The target was the anti-sigma 70 protein of a Straboviridae phage, or possibly one domain of it.

Target sequence: MLEDIRDIFAVVSILIKFEREDIFQNPNLFIEFLNELGFRSNGRALTRQNFTKMIQSLSEADKTEMIEEFNEGHKAIYAMIEMHTNRG

Its site was largely helical, with hydrophobic side chains flanked by acidic ones. The binder was an antibody Fv.

Starting design: VH: QVQLVESGGGVVQPGRSLRLSCAASGFTISDSMIHWVRQAPGKGLEWVALIFIKFDLEYYADSVKGRFTISRDNSKNTVYLQVNTLRAEDTALYYCARAAKGQKSFRRYTLDYWGQGTLVTVSS VL: QSVLTQPPSVSAAPGQMVTISCSGSSSNIGRRAASWYQHLPGTAPKLLIYDNNKRPSGIPDRFSGSKSGTSVTLGITGLQTGDEADYYCGTWALDGLRAVFGGGTKLTVL

Folding the sequences together gives this model.
Amino acid sequence: MLEDIRDIFAVVSILIKFEREDIFQNPNLFIEFLNELGFRSNGRALTRQNFTKMIQSLSEADKTEMIEEFNEGHKAIYAMIEMHTNRG
Amino acid sequence: QVQLVESGGGVVQPGRSLRLSCAASGFTISDSMIHWVRQAPGKGLEWVALIFIKFDLEYYADSVKGRFTISRDNSKNTVYLQVNTLRAEDTALYYCARAAKGQKSFRRYTLDYWGQGTLVTVSS
Amino acid sequence: QSVLTQPPSVSAAPGQMVTISCSGSSSNIGRRAASWYQHLPGTAPKLLIYDNNKRPSGIPDRFSGSKSGTSVTLGITGLQTGDEADYYCGTWALDGLRAVFGGGTKLTVL
């Protein structure tokens, strides 16, 4: 699971670097993109719900590691999750 | 019965162009990521480019950026590599390869089927 | 110019065993799964090992893979003259999309 999350952050960082933020700015499109790349959650296709739960389940130590390695990708994923899952 | 067949190679002078083809059967290219990989004489494998058609995502090696362009024709199930402004160092056997579709493998990190290659020779 | 380092050649007699190493770094092999490809000149390259140690259908079990730290190793037992080929390790660049290959290892079966 943690290795899968690292790879997802790496993908976002690549999309930012190559100016293709459009792919992850729409959460449904991004989930589709990740599924086409072969990402899964417990053998099942990603959904907005299980993706959000996966990212939000990171420990504080794991979050710190991801920020150090994928700072821009980490910020982008959490901003996308906040915008679409927590409006309160 | 996945198969990829490259064609369109030849002997050309520097500065000229060729259009390479990658005809696929046994799977639909519109749902796939296709890579181009080349091998210069006496050298190893070098990644050249990819296309992920569904997302209009194209990505090129620095050595070919600006000179090579990927395109496709879904009705012919074929990917093309336009190789322009050819240089001596572009001489190579050019392969197309399919990235593995993730079932139990959750990443498109292996090239599971390759064609036999098409030879481009740039000679003055 | 390969980020993955392989010996340029290895050799052994028929029936013997060889290993081929592929050394990377913490930013590639250390974090990413690796694959091995067999390339017989004049033919299509062929996937031998994926996910460090898994064999696709049709690959005999005398081909094996392992990972230790930032390196992966291809093992070939019961060498046959038909195993004489170039062998490449591969993984993905840090961007996660580009394939990256080792420099290749020529196996000679004497």
């Amino acid at each position: 699971m943690l290795e899968d999350i690292r790879d997802i952050f790496a993908v976002v960082s690549i999309l930012i670097k190559f100016e293709r933020e459009d792919i992850f700015q729409n959460p449904n499109l991004f989930i589709e993109f990740l599924n086409e790349l072969g990402f899964r959650s417990n053998g099942r296709a990603l959904t907005r719900q299980n993706f959000t739960k996966m990212i939000q389940s990171l420990s504080e130590a794991d979050k710190t590691e991801m920020i150090e390695e994928f700072n821009e990708g980490h910020k982008a994923i959490y901003a996308m999750i906040e915008m679409h899952t927590n409006r309160g | 019965q996945v198969q990829l067949v490259e064609s369109g190679g030849g002997v050309v002078q520097p500065g000229r162009s060729l259009r390479l083809s990658c005809a696929a059967s046994g799977f639909t290219i519109s749902d796939s990521m296709i890579h181009w990989v080349r091998q210069a004489p006496g050298k190893g494998l070098e990644w050249v480019a990819l296309i992920f058609i569904k997302f209009d995502l194209e990505y090129y090696a620095d050595s070919v950026k600006g000179r090579f362009t990927i395109s496709r024709d879904n009705s012919k199930n074929t990917v093309y590599l336009q190789v322009n402004t050819l240089r001596a160092e572009d001489t190579a056997l050019y392969y197309c390869a399919r990235a593995a579709k993730g079932q139990k493998s959750f990443r498109r990190y292996t090239l599971d089927y390759w064609g036999q290659g098409t030879l481009v020779t740039v000679s003055s | 110019q390969s980020v993955l380092t392989q010996p340029p050649s290895v050799s052994a007699a028929p029936g013997q065993m060889v290993t081929i190493s592929c050394s990377g770094s913490s930013s590639n092999i250390g974090r990413r799964a690796a694959s091995w490809y067999q390339h017989l000149p004049g033919t299509a390259p062929k996937l031998l090992i994926y996910d460090n140690n898994k064999r696709p259908s049709g690959i005999p079990d005398r081909f094996s893979g392992s990972k230790s730290g930032t390196s992966v190793t291809l093992g070939i037992t019961g060498l046959q003259t038909g195993d004489e080929a170039d062998y490449y390790c591969g993984t993905w660049a840090l961007d996660g999309l580009r394939a990256v290959f080792g420099g290749g290892t020529k196996l000679t079966v004497l």

Nothing here rests on experiment: every structure and every effect on binding was computed. Numbering is sequential along each chain; H: and L: mark the binder's heavy and light chains, and residues without a prefix are the target's. Each mutant was made from and compared with the baseline, the best design up to that point.

## Mutant 1

H:Phe55Met, H:Tyr109His and L:Leu94Asp came first. H:Phe55 had lain against Leu29, Glu32, Phe33 and Glu36, H:Tyr109 had no steady partner, and L:Leu94 grazed Ala10 and Ile14. Computed binding went down sharply. The complex could not be modelled reliably, so losing the aromatic ring was only a plausible cause.

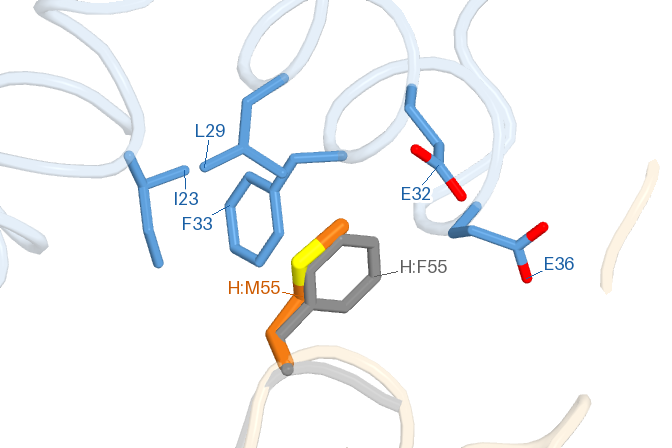
H:Phe55Met, with the old side chain gray, the new one orange, and target residues Ile23, Leu29, Glu32, Phe33 and Glu36 blue. In every panel, a dashed line is a polar contact in that particular model; only those that persist from model to model count as bonds in the text.

## Mutant 2

H:Asp56Tyr altered a residue with a backbone hydrogen bond to Arg20, and L:Leu94Asp again replaced the leucine near Ala10 and Ile14. The predicted effect was negative. The backbone bond survived and H:Phe106 reached Asp7, while L:Asp94 only brushed Ala10. A carboxylate may have been unwelcome beside this acidic helix.

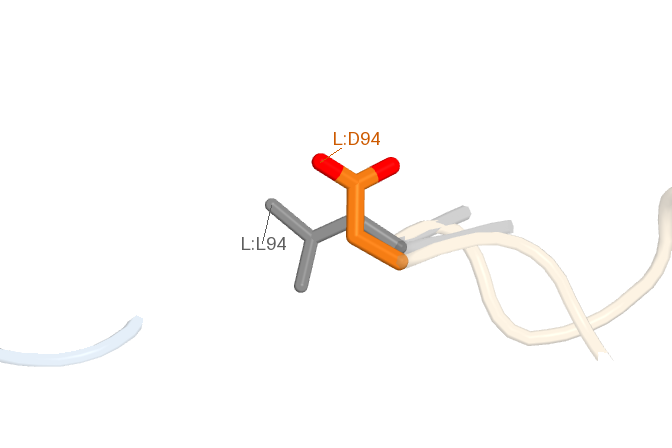
L:Leu94Asp, with no target residue near enough to be drawn.

## Mutant 3

H:Lys54Ala removed the lysine that formed salt bridges with Glu32 and Glu36, and L:Asp95Trp enlarged a residue resting on Ile14. The pair was predicted to weaken binding greatly. No dependable structure emerged to distinguish lost charge pairing from crowding by tryptophan.

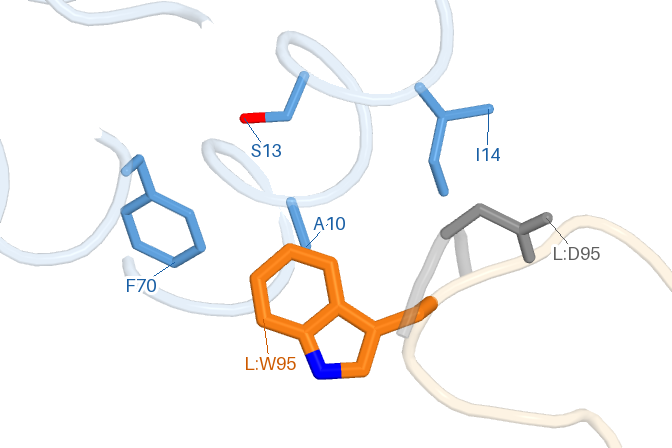
L:Asp95Trp with Ala10, Ser13, Ile14 and Phe70.

## Mutant 4

H:Phe55Ala removed the ring lying across Leu29, Glu32, Phe33 and Glu36. It came with H:Phe106Trp, at a position skimming Leu37, Gly38 and Arg40, and L:Asp95Asn, against Ile14. Computed binding fell steeply.

H:Ala55 retained the backbone bond to Arg20 but packed only against Ile23 and Phe33, L:Asn95 loosened from Ile14, and H:Lys54 lost its Glu36 bridge. Broader contacts from H:Trp106, including a backbone hydrogen bond with Gly38, apparently could not compensate.

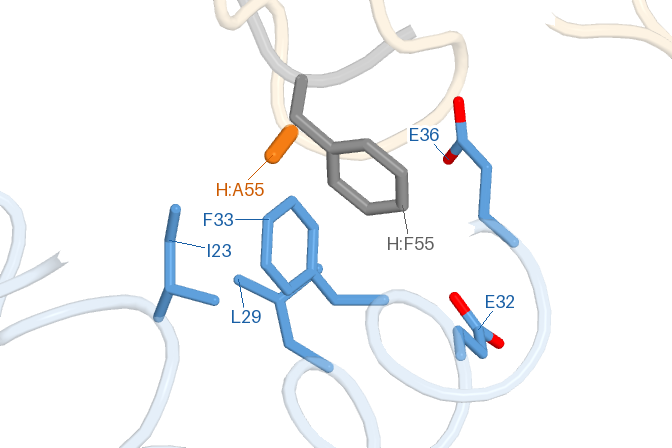
H:Phe55Ala with Ile23, Leu29, Glu32, Phe33 and Glu36.

## Mutant 5

H:Lys54Asn replaced the partner of Glu32 and Glu36, while L:Gly96Leu added a side chain at the edge of Ile14. This mutant was predicted to weaken binding. The binder shifted, H:Asn54 scarcely reached Glu36, and L:Leu96 found no lasting contact. A short, neutral amide was probably a poor match for the glutamates.

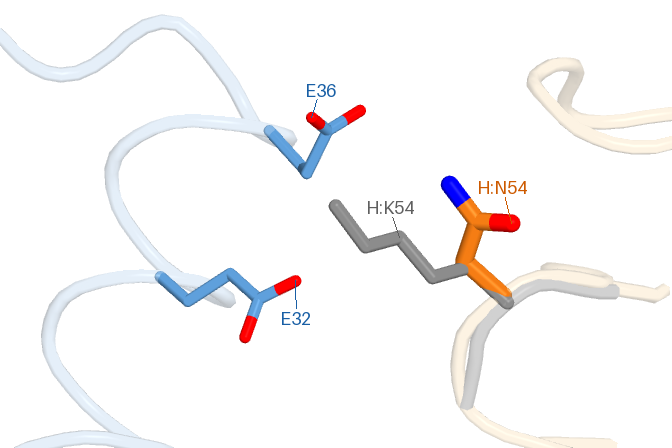
H:Lys54Asn with Glu32 and Glu36.

## Mutant 6

H:Leu57Phe, H:Tyr109Arg and L:Gly96Arg were combined. The leucine had touched Arg20 and Phe33, the tyrosine nothing consistently, and the glycine Ile14 faintly. Computed binding went up, and all three entered the baseline.

H:Phe57 extended to Leu15 and Ile23, H:Arg109 hydrogen-bonded to the Glu36 backbone, and L:Arg96 merely grazed Ile14. Fuller hydrophobic packing and added positive charge near an acidic surface could both have helped.

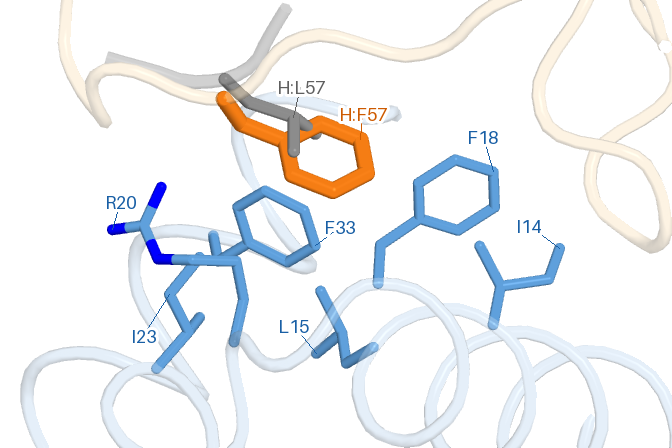
H:Leu57Phe with Ile14, Leu15, Phe18, Arg20, Ile23 and Phe33.

## Mutant 7

H:Phe55Trp enlarged the ring on Leu29, Glu32, Phe33 and Glu36, and H:Arg109Lys changed the residue bonded to the Glu36 backbone. The predicted effect was negative. H:Trp55 added Ile23 and a hydrogen bond to Glu36, but H:Lys54 stopped packing against Glu32, and H:Lys109 traded the backbone bond for contact with Leu37. The larger ring may have disturbed its neighbour.

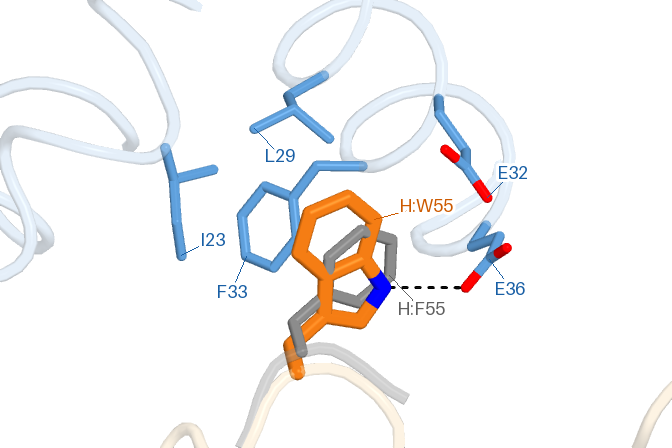
H:Phe55Trp with Ile23, Leu29, Glu32, Phe33 and Glu36.

## Mutant 8

H:Lys54Arg exchanged the cation bridging Glu32 and Glu36, and H:Phe57Met replaced the ring among Leu15, Arg20, Ile23 and Phe33. Together they were predicted to weaken binding severely. Arginine kept both bridges but not the packing against Glu32, while methionine lost Arg20 and Ile23. With charge preserved, poorer packing seemed the likelier cause.

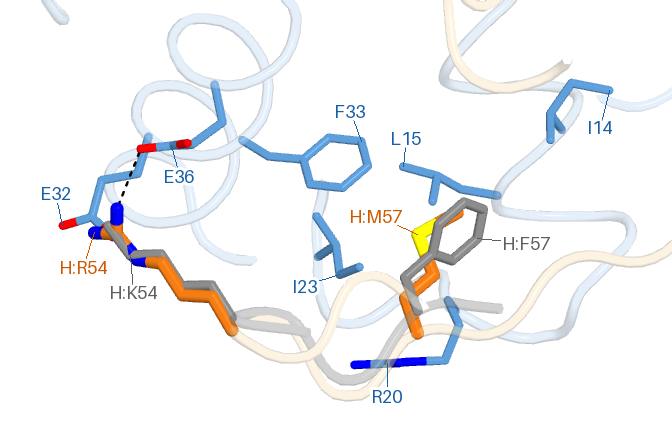
H:Phe57Met and H:Lys54Arg with Ile14, Leu15, Arg20, Ile23, Glu32, Phe33 and Glu36.

## Mutant 9

H:Phe106Met changed a residue now resting on Gly38, and L:Leu94Ile one now against Asp7 and Phe39. The predicted effect was positive, and both were carried forward. L:Ile94 settled against Arg6, Asp7 and Ala10, H:Met106 had no steady contact, and H:Arg107 lost its bridge to Asp4. Isoleucine's branching may have suited the helix, though the contacts did not clearly explain the gain.

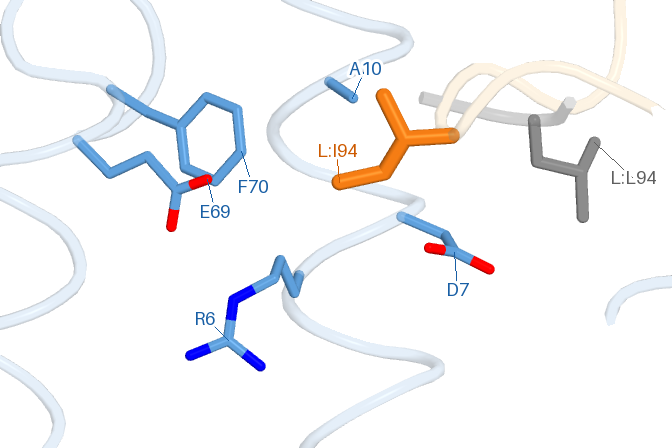
L:Leu94Ile with Arg6, Asp7, Ala10, Glu69 and Phe70, the old binder superimposed on the new pose.

## Mutant 10

H:Thr110Tyr, at a position without stable target contact, accompanied L:Leu97Met, where leucine touched Leu37. The pair was predicted to strengthen binding and joined the baseline.

L:Met97 spanned Ile14, Phe33 and Leu37, whereas H:Tyr110 remained unengaged. H:Phe57 gained Ile14 and H:Arg107 bridged to Glu36, although L:Arg32 lost its bridge to Asp7. Flexible methionine plausibly filled the hydrophobic patch better, but an indirect contribution from tyrosine remained possible.

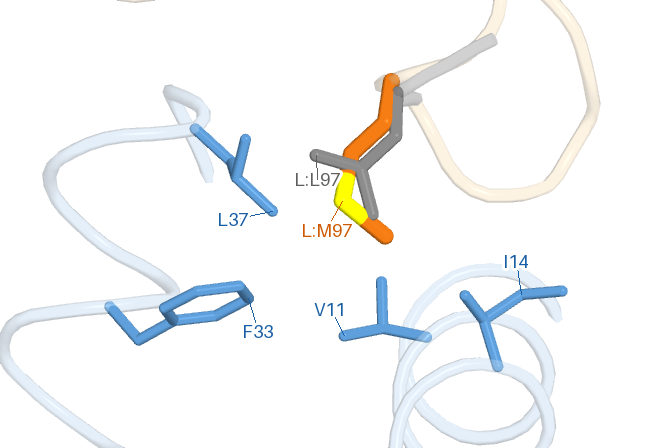
L:Leu97Met with Val11, Ile14, Phe33 and Leu37.

## Mutant 11

H:Asp56Gln was paired with H:Arg108Leu. The aspartate had a backbone bond to Arg20, and the arginine held Glu36 by both carboxylate and backbone. Computed binding went down. Glutamine preserved the Arg20 bond, but H:Leu108 disengaged and H:Phe57 lost Ile14. Releasing Glu36 probably outweighed the return of the L:Arg32 bridge to Asp7.

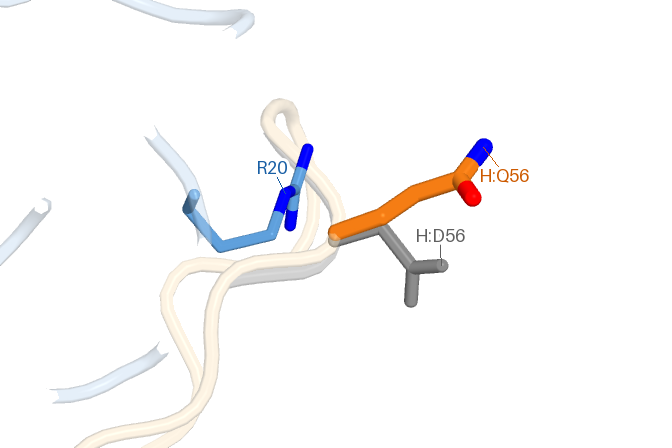
H:Asp56Gln with Arg20.

## Mutant 12

The substitutions were H:Tyr59Asn, H:Ser105Pro and L:Arg96Tyr. H:Tyr59 had covered Ile14 and Phe18, H:Ser105 skimmed Gly38, and L:Arg96 by now bridged Asp4 and Asp7 and touched Phe39. The predicted effect was strongly negative.

H:Asn59 kept only Phe18, H:Pro105 met Arg40, and L:Tyr96 just brushed Ile14. H:Lys54 and H:Phe57 also lost contacts. Reduced charge pairing and hydrophobic cover likely both mattered.

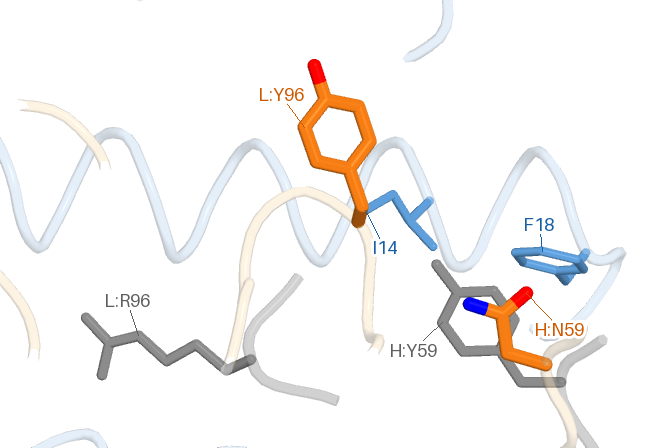
L:Arg96Tyr and H:Tyr59Asn with Ile14 and Phe18, the old binder superimposed on the new pose.

## Mutant 13

Two reversions, H:Phe57Leu and H:Tyr110Thr, came with H:Ser105Gly. The ring had touched Ile14, Leu15, Arg20, Ile23 and Phe33, the tyrosine nothing steadily, and the serine Gly38 lightly. Computed binding dropped. Leucine missed Ile14 and Ile23, neither of the other new residues engaged, and H:Arg107 and H:Arg108 lost interactions with Glu36. This fitted a preference for phenylalanine at H:57 without isolating it.

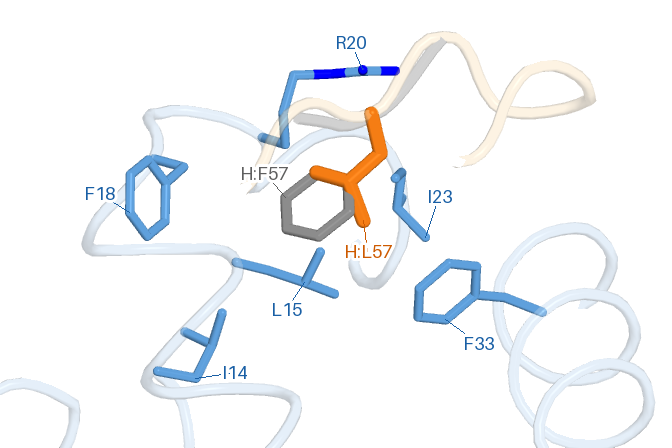
H:Phe57Leu with Ile14, Leu15, Phe18, Arg20, Ile23 and Phe33.

## Mutant 14

H:Phe52Ala removed a ring seated on Phe33, Glu36 and Leu37, and H:Arg109Ile replaced a residue now only grazing Leu37. These were predicted to weaken binding. H:Ala52 made no lasting contact, and H:Lys54 lost its Glu36 bridge. H:Ile109 leaned on Leu37 and H:Lys101 paired with Glu36, but presumably neither made up for the ring.

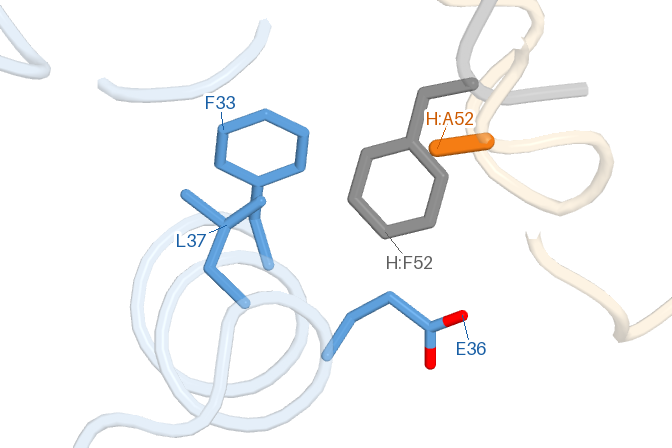
H:Phe52Ala with Phe33, Glu36 and Leu37.

## Mutant 15

H:Lys104Tyr, H:Arg107Thr and H:Arg108Lys all lay in CDR-H3. The lysine had brushed Gly38, Arg40 and Gly43, while both arginines bonded to the carboxylate and backbone of Glu36. The predicted effect was negative. H:Thr107 touched Gly38, and the other two had no steady partner. Although H:Lys101 picked up Glu36, the result suggested that arginine's multiple hydrogen-bond donors mattered alongside its charge.

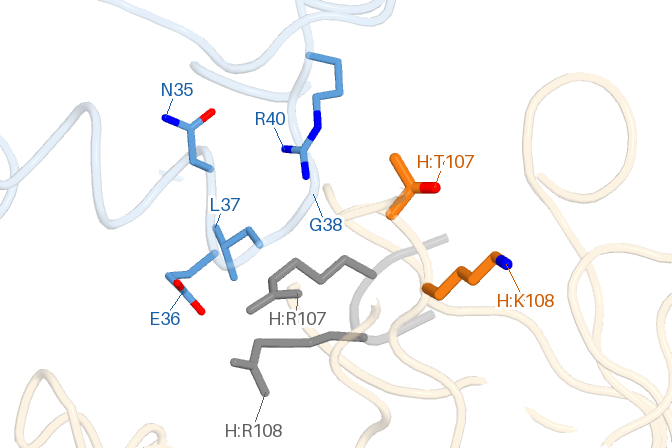
H:Arg107Thr and H:Arg108Lys with Asn35, Glu36, Leu37, Gly38 and Arg40.

## Mutant 16

H:Phe55Glu replaced the ring on Leu29, Glu32, Phe33 and Glu36, H:Ser105Thr the residue near Gly38, and L:Arg96Asn the partner of Asp4 and Asp7. Computed binding went far down. H:Glu55 kept Phe33 and the Arg20 backbone bond but put negative charge beside Glu36, which lost its bridge to H:Lys54. L:Asn96 touched only Phe39. Repulsion probably compounded the lost packing and salt bridges.

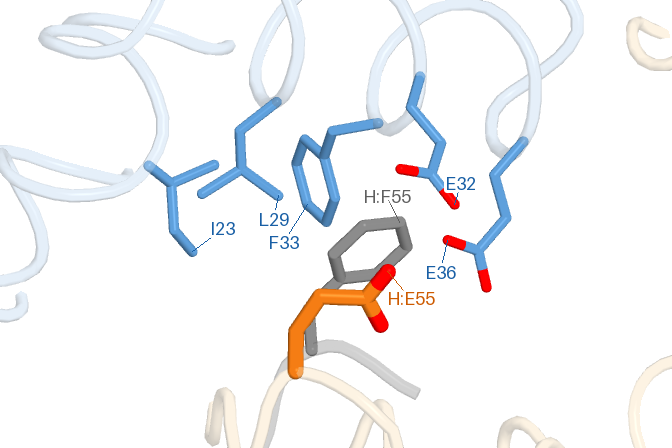
H:Phe55Glu with Ile23, Leu29, Glu32, Phe33 and Glu36.

## What the predictions favored

Mutant 10 was the best design, with computed binding far above the start and a confidently modelled interface. It carried H:Leu57Phe, H:Phe106Met, H:Tyr109Arg, H:Thr110Tyr, L:Leu94Ile, L:Gly96Arg and L:Leu97Met.

Final design: VH: QVQLVESGGGVVQPGRSLRLSCAASGFTISDSMIHWVRQAPGKGLEWVALIFIKFDFEYYADSVKGRFTISRDNSKNTVYLQVNTLRAEDTALYYCARAAKGQKSMRRRYLDYWGQGTLVTVSS VL: QSVLTQPPSVSAAPGQMVTISCSGSSSNIGRRAASWYQHLPGTAPKLLIYDNNKRPSGIPDRFSGSKSGTSVTLGITGLQTGDEADYYCGTWAIDRMRAVFGGGTKLTVL

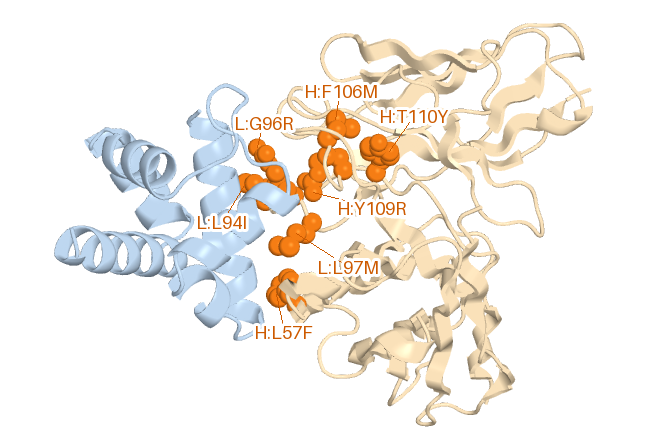
The final complex, with the target pale blue, the binder pale orange, and side chains that differ from the start as orange spheres.

No substitution was tested alone, so preferences at single positions were inferred. Over the hydrophobic surface around Ile14, Phe18, Ile23, Phe33 and Leu37, the predictions favored an aromatic CDR-H2, with phenylalanine at H:52, H:55 and H:57 and tyrosine at H:59. Nonpolar L:Met97 joined this patch, and L:Ile94 lay against Asp7 and Ala10.

At the acidic borders they favored long, positive side chains: H:Lys54 for Glu32 and Glu36, H:Arg107 and H:Arg108 for Glu36, and L:Arg96 for Asp4 and Asp7. L:Arg31, never varied, paired with Glu3 and Asp7.

The changes to avoid, by these predictions, were removing the CDR-H2 rings, enlarging H:55 to tryptophan, neutralizing the bridging cations, and placing an acid at H:55 or L:94.